# Reviewing a minibinder against an ASCH domain-containing protein

The target is an ASCH domain-containing protein from an unclassified Chloroflexota bacterium: MAEAIVSPDGKLQITRHSIVYPTMGPKSVQGALKNLSTAPVSAEIVVEFYDEPGTPLGQSTGVFKDIAPGEIRLFDLWAERLPNMYEVESHKIISLRTIA

The starting design is a helical minibinder of 64 residues: SADRIARRFRRLLEALERGEYSLDQIEALGARAYPKLLRQKSPEAMEAFLAFYRRFVELKLAQQ

A model of the two together, with the target as the first chain:
Amino acid sequence: MAEAIVSPDGKLQITRHSIVYPTMGPKSVQGALKNLSTAPVSAEIVVEFYDEPGTPLGQSTGVFKDIAPGEIRLFDLWAERLPNMYEVESHKIISLRTIA
Amino acid sequence: SADRIARRFRRLLEALERGEYSLDQIEALGARAYPKLLRQKSPEAMEAFLAFYRRFVELKLAQQ
Repeated sequence: MAEAIVSPDGKLQITRHSIVYPTMGPKSVQGALKNLSTAPVSAEIVVEFYDEPGTPLGQSTGVFKDIAPGEIRLFDLWAERLPNMYEVESHKIISLRTIA
Repeated sequence: SADRIARRFRRLLEALERGEYSLDQIEALGARAYPKLLRQKSPEAMEAFLAFYRRFVELKLAQQ
């Protein structure tokens, strides 16, 4: 099981994330984001995609506004304009941060 | 043609927004057109698909 990802300020946690292969649409990263703090926060997640050898193919950014204290928000992030979307084999969450 | 594919995804977005079909029905209809989108490599068709797909994913996530 992948280790949980926590934002630098400790307010946000990605509790699970995985690449999925939908019947329609590009490969994507689905997961769950939790607000660990006692106030509403907004979040930004950046995912990077790689091919089989590990070459970076591109990134996807998700923005999630007004996540309530303790709320879990589901996300599904895909590489909208990657020219090599069929080559995606793996991913990494490269950034998780609070935003205004 | 790419024009036909673009119109198909625009109509799917309209149907999705009007609630005329279940999300499962919308997904089945989109899945039939998706391979044609990939073969045509049309910017217009891709833009129409992305507009539809963003909304489709948003609604699927809200159901969970």

The site on the target comprises a loop from Pro22 to Lys27, strand residues including Leu74 to Asp76, a second loop bearing Trp78, Glu80 and Arg81, and the helical residues Met85 and Tyr86. The binder meets it with its second and third helices. All complexes here are models, and all outcomes are predictions drawn from them rather than measurements. Each mutant is made from and compared with the baseline, the best design up to that point. Mutations are always in the binder.

## The target's Met24 loop and the binder around it

The first mutant has proline in place of Glu27 and aspartate in place of Leu61, and it ranks far worse, with no dependable placement on the target. In the baseline, Glu27 hydrogen-bonds to target Thr23 and touches Met24, while Leu61 lies against target Leu74 to Asp76. Proline can disrupt a helix, and aspartate would bring like charge toward Asp76, so either could be responsible.

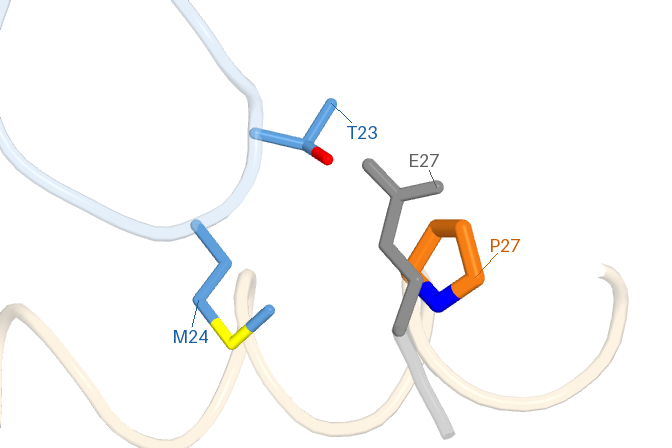
Proline in place of Glu27, overlaid on the baseline pose by target Thr23 and Met24, with the old side chain gray, the new one orange and target residues blue. Each close-up shows one of several predicted models, with close polar atoms joined by dashes; the text counts only contacts that most of the models share.

Glutamate in place of the binder's Asp24 ranks better. Neither side chain makes a lasting contact with the target, so the interface does not explain the gain, though glutamate does generally suit helices better than aspartate. Glu24 joins the baseline.

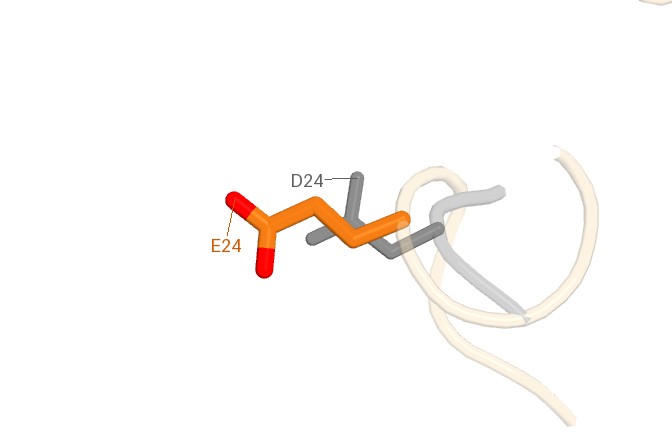
Glutamate in place of binder Asp24, with no target residue near enough to draw.

With methionine in place of Phe52 and tryptophan in place of Phe56, the design is much less likely to bind, by the model. Both phenylalanines rest against target Met24, and the mutant has no reliable pose. As the replacements are also hydrophobic, shape may matter here as well as greasiness.

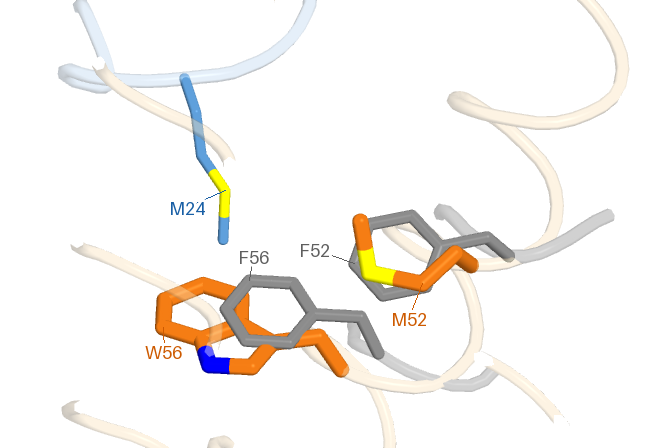
Tryptophan in place of Phe56 and methionine in place of Phe52, beside target Met24.

Aspartate in place of Gly30, with phenylalanine in place of Tyr53, ranks far worse and leaves the binding mode uncertain. Gly30 only grazes target Met24, so aspartate may crowd a nonpolar spot with charge. Tyr53 touches target Met24, Gly25, Pro26 and Trp78 and hydrogen-bonds to the Met24 backbone, which phenylalanine's side chain cannot do.

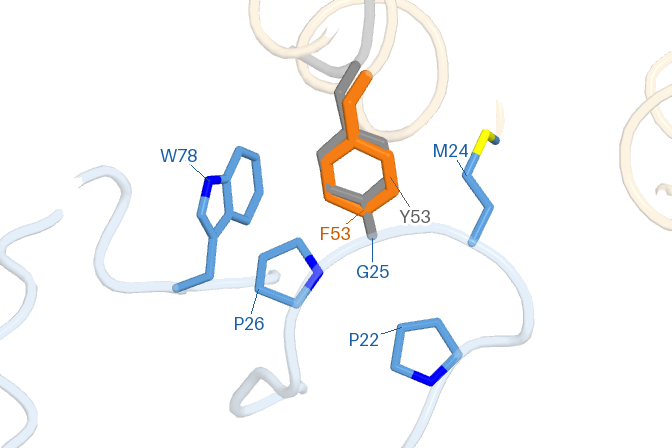
Phenylalanine in place of Tyr53, overlaid on the baseline pose near target Met24, Gly25, Pro26 and Trp78.

## Charged and polar contacts across the site

Tyrosine in place of Arg54 makes a far poorer predicted binder, which the model cannot dock with confidence. Arg54 lies against target Glu80 and forms a salt bridge with it. Since this is the only mutation, position 54 clearly matters to the prediction, probably through that charge pairing.

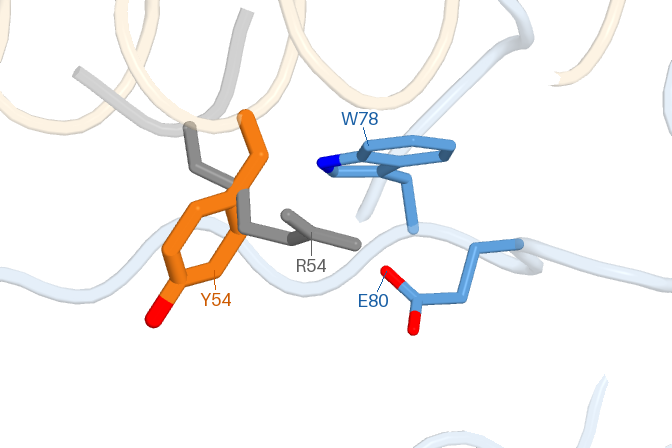
Tyrosine in place of Arg54, with target Trp78 and Glu80.

A mutant with aspartate in place of Glu27 and phenylalanine in place of Tyr53 ranks far worse, again without a trustworthy pose. The shorter acid may not reach target Thr23, and phenylalanine lacks the hydroxyl that bonds to the target's Met24 backbone. Both Phe53 mutants fare badly, which casts suspicion on it, but each carries a second mutation.

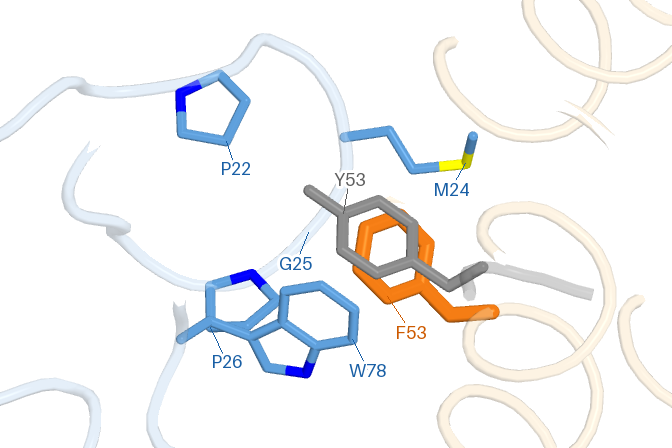
Phenylalanine in place of Tyr53, among target Pro22, Met24, Gly25, Pro26 and Trp78.

Arginine in place of Tyr34, combined with glutamate in place of Val57, is much less likely to bind, by the model, and no convincing complex emerges. Tyr34 covers target Met24 and Gly25, and Val57 sits against target Asp76 and Trp78. Repulsion between Glu57 and Asp76 is plausible, though Arg34 may contribute.

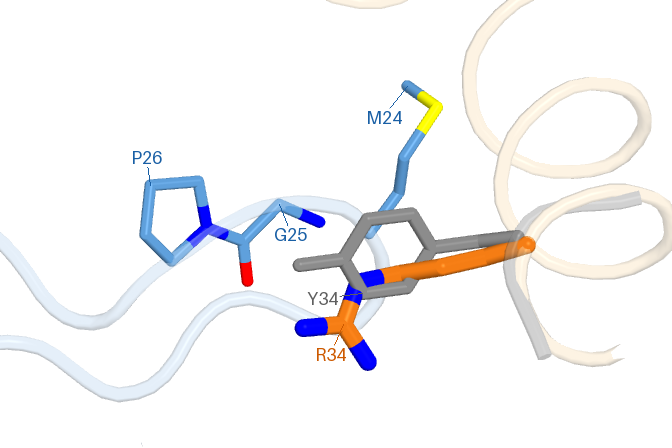
Arginine in place of Tyr34, overlaid on the baseline pose by target Met24, Gly25 and Pro26.

Putting arginine in place of Val57 and proline in place of Gln64 gives a design that ranks far worse. Arg57 trades valine's packing for a salt bridge to target Asp76, while Pro64 loses glutamine's contact with target Leu74. An attractive new charge pair does not guarantee a better design overall.

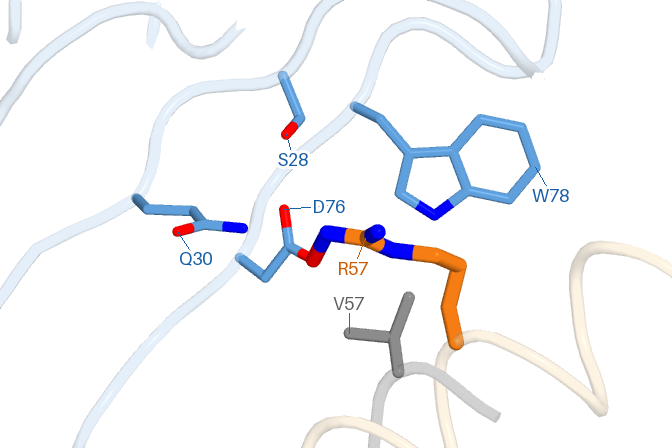
Arginine in place of Val57, with target Ser28, Gln30, Asp76 and Trp78.

## The binder's aromatic face

Tryptophan in place of Tyr34 and leucine in place of Tyr53 together make a much poorer predicted binder with no settled pose. Both tyrosines lie on the target's Met24 loop. Tryptophan may be too bulky there, and leucine leaves no side-chain partner at position 53 for the loop's backbone.

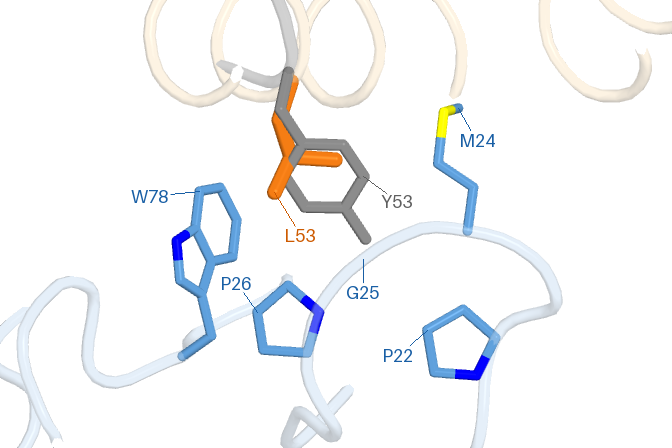
Leucine in place of Tyr53, overlaid on the baseline pose near target Met24, Gly25, Pro26 and Trp78.

Tyrosine in place of Phe56 ranks about the same. The ring still meets target Met24, and although Glu27 loses its hydrogen bond to target Thr23, the added hydroxyl appears tolerable. The baseline keeps Phe56.

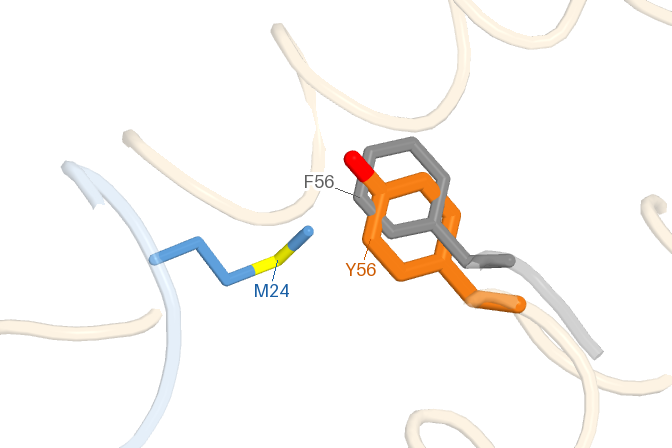
Tyrosine in place of Phe56, beside target Met24.

Glutamate in place of Tyr34, with valine in place of Ala51, is more likely to bind, by the model. Glu34 still touches target Met24, now reaches Tyr86, and hydrogen-bonds to both Tyr86 and the Gly25 backbone. Elsewhere, Glu27 exchanges its hydrogen bond to target Thr23 for packing, Ala31 also meets Thr23, and Leu50 shifts from target Glu80 to Met85. Position 51 has no steady target contact before or after, so Glu34 is the likelier cause, though it is not tested alone. Both mutations enter the baseline.

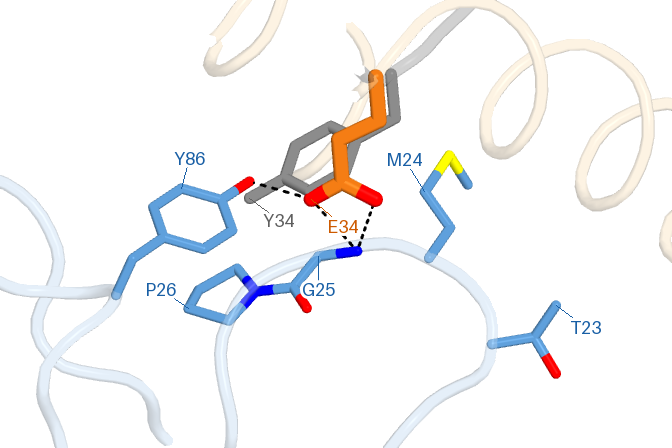
Glutamate in place of Tyr34, with target Thr23, Met24, Gly25, Pro26 and Tyr86.

Methionine in place of Phe56 ranks far worse. It still touches target Met24, so a lost contact is not the explanation. Given that tyrosine is tolerated, the position seems to favor a flat six-membered ring over a flexible chain.

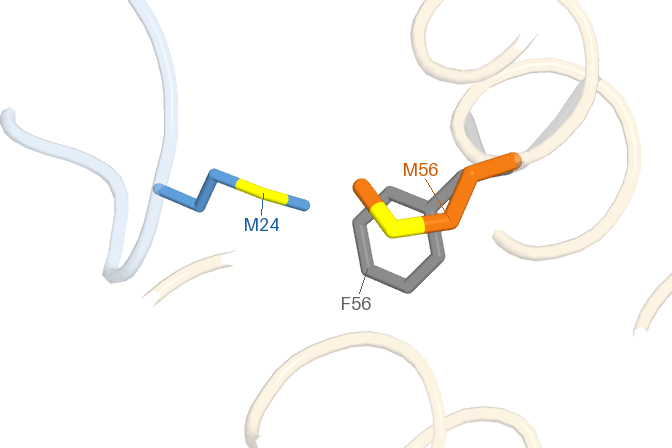
Methionine in place of Phe56, beside target Met24.

## Between the target's Trp78 and its Met24 loop

Arginine in place of Val57, this time alone, leaves the ranking essentially unchanged and is not kept. It retains contact with target Trp78 and adds a salt bridge and a backbone hydrogen bond to Asp76. Perhaps offsetting this, Leu61 leaves target Leu74 and Phe75, and Met46 leaves target Met85. The result points to Pro64 as the earlier pair's liability, although the baseline has since changed.

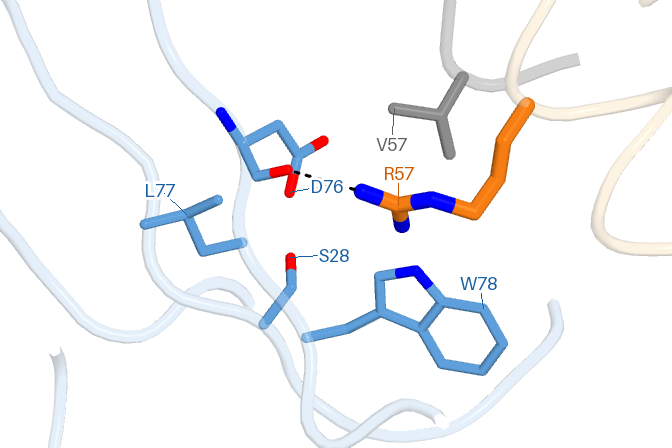
Arginine in place of Val57, with target Ser28, Asp76, Leu77 and Trp78.

Leucine in place of Tyr53, together with arginine in place of Val57, makes a better predicted binder. Leu53 keeps contact with target Met24 and Trp78 but gives up the backbone hydrogen bond. Arg57, still against Trp78, now bonds to the backbone of target Met24 and Pro26 rather than to Asp76. Leu50 also gains contact with target Arg81, and Arg54 no longer sits close to that like charge.

The smaller leucine apparently opens room for arginine to take over tyrosine's polar role. Arg57 alone brings no gain, and Leu53 fares badly in its earlier pairing with Trp34, which suggests that these two mutations cooperate. Both are carried forward.

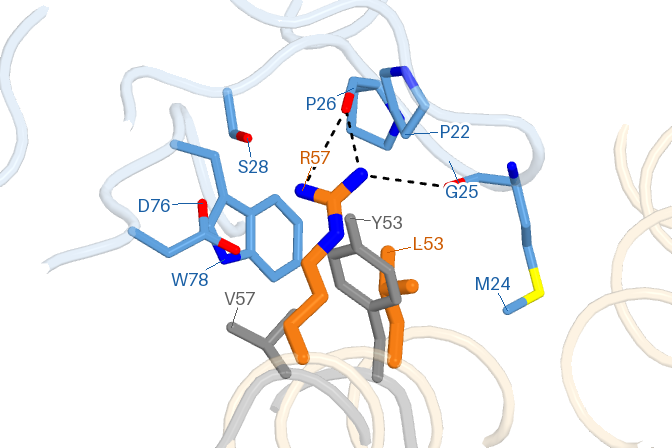
Leucine in place of Tyr53 and arginine in place of Val57, near target Met24, Pro26, Asp76 and Trp78.

With tyrosine in place of both Phe56 and Arg57, the design ranks far worse. Tyr56 stays on target Met24, and Tyr57 preserves the backbone bonds and Trp78 contact while adding target Pro22. Leu53 gains target Gly25 and Glu27 loses Met24, but these shifts hardly explain so large a drop. Tyr56 is neutral on an earlier baseline, so Tyr57 is the stronger suspect.

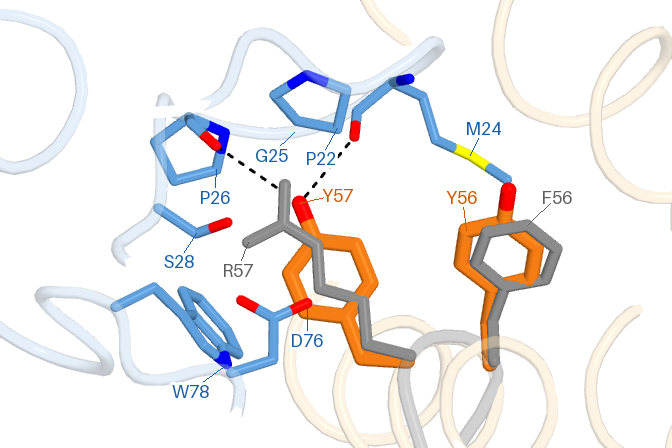
Tyrosine in place of Arg57 and Phe56, near target Pro22, Met24, Pro26 and Trp78.

## The edges of the interface

Aspartate in place of Glu47 and arginine in place of Leu61 yield a far poorer predicted binder. The shorter Asp47 loses the salt bridge to target Arg81. Arg61 touches target Leu74 and Phe75 but, despite its charge, loses leucine's contact with Asp76. Either change could account for the decline.

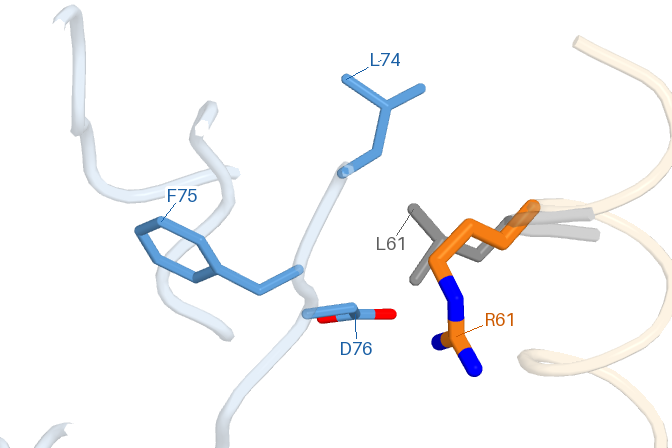
Arginine in place of Leu61, with target Leu74, Phe75 and Asp76.

Tyrosine in place of Phe52, with methionine in place of Leu61, ranks worse. Tyr52 remains on target Met24, and Met61 keeps leucine's contacts while adding target Gln30. However, Leu50 and Leu53 both lose target Trp78, and Leu53 also loses Met24, suggesting that these conservative mutations loosen the central packing.

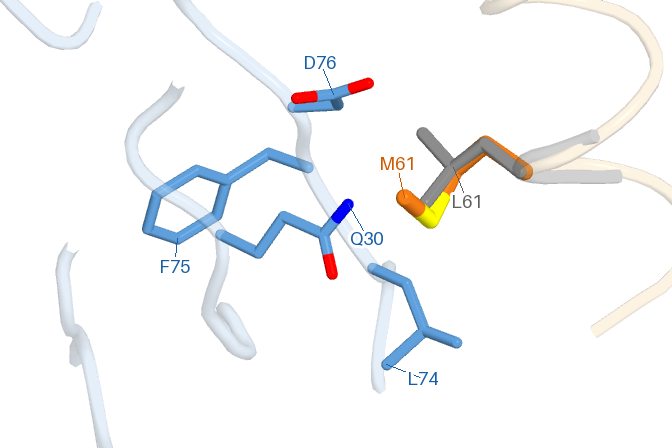
Methionine in place of Leu61, with target Gln30, Leu74, Phe75 and Asp76.

Isoleucine in place of Glu27 and tyrosine in place of Glu34 leave the design much less likely to bind, by the model, with its position on the target unresolved. The mutations replace the glutamate lying on target Thr23 and Met24 and the one bonded to the Gly25 backbone and Tyr86. Earlier baselines dock with Tyr34, so Ile27 or the changed surroundings may share the blame.

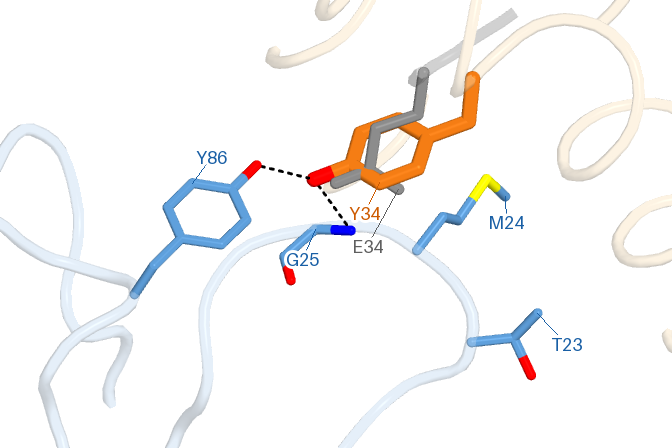
Tyrosine in place of Glu34, with target Thr23, Met24, Gly25 and Tyr86.

## The complex as a whole

The best design carries Glu24, Glu34, Val51, Leu53 and Arg57. It ranks far better than the starting design, and its interface is modeled with confidence.

Its sequence is: SADRIARRFRRLLEALERGEYSLEQIEALGARAEPKLLRQKSPEAMEAFLVFLRRFRELKLAQQ

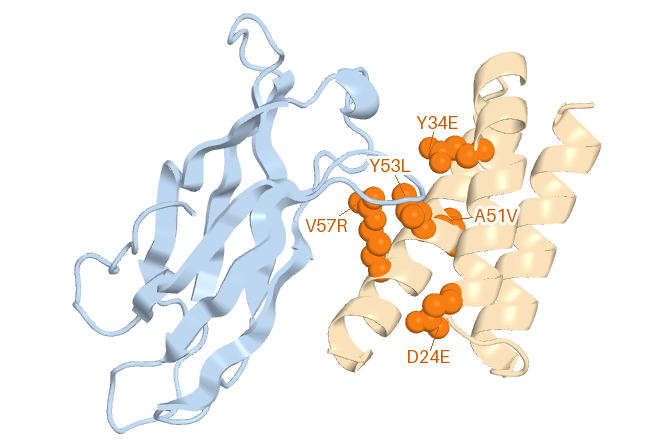
The whole final complex, with the target pale blue, the binder pale orange and side chains that differ from the start as orange spheres.

The predictions favor a hydrophobic pocket around target Met24, built from binder Phe49, Phe52, Leu53 and Phe56. Position 56 does best with phenylalanine or tyrosine and poorly with methionine. The target loop's backbone appears to want a hydrogen-bonding partner, best supplied by Arg57 alongside Leu53, both of which also rest on target Trp78.

Around that center, the favored design uses Glu34 for target Gly25 and Tyr86, Arg54 for Glu80, and the reach of Glu47 for Arg81. It keeps Glu27 against target Thr23, and nonpolar side chains at 38, 46, 50 and 61 against target Tyr86, Met85 and the Leu74 strand. The predictions argue against replacing Arg54 with tyrosine and, less firmly because the evidence comes from paired mutations, against new prolines, charge at 61, shorter acids at 27 or 47, and removing Tyr53's hydroxyl without providing another partner for the target backbone.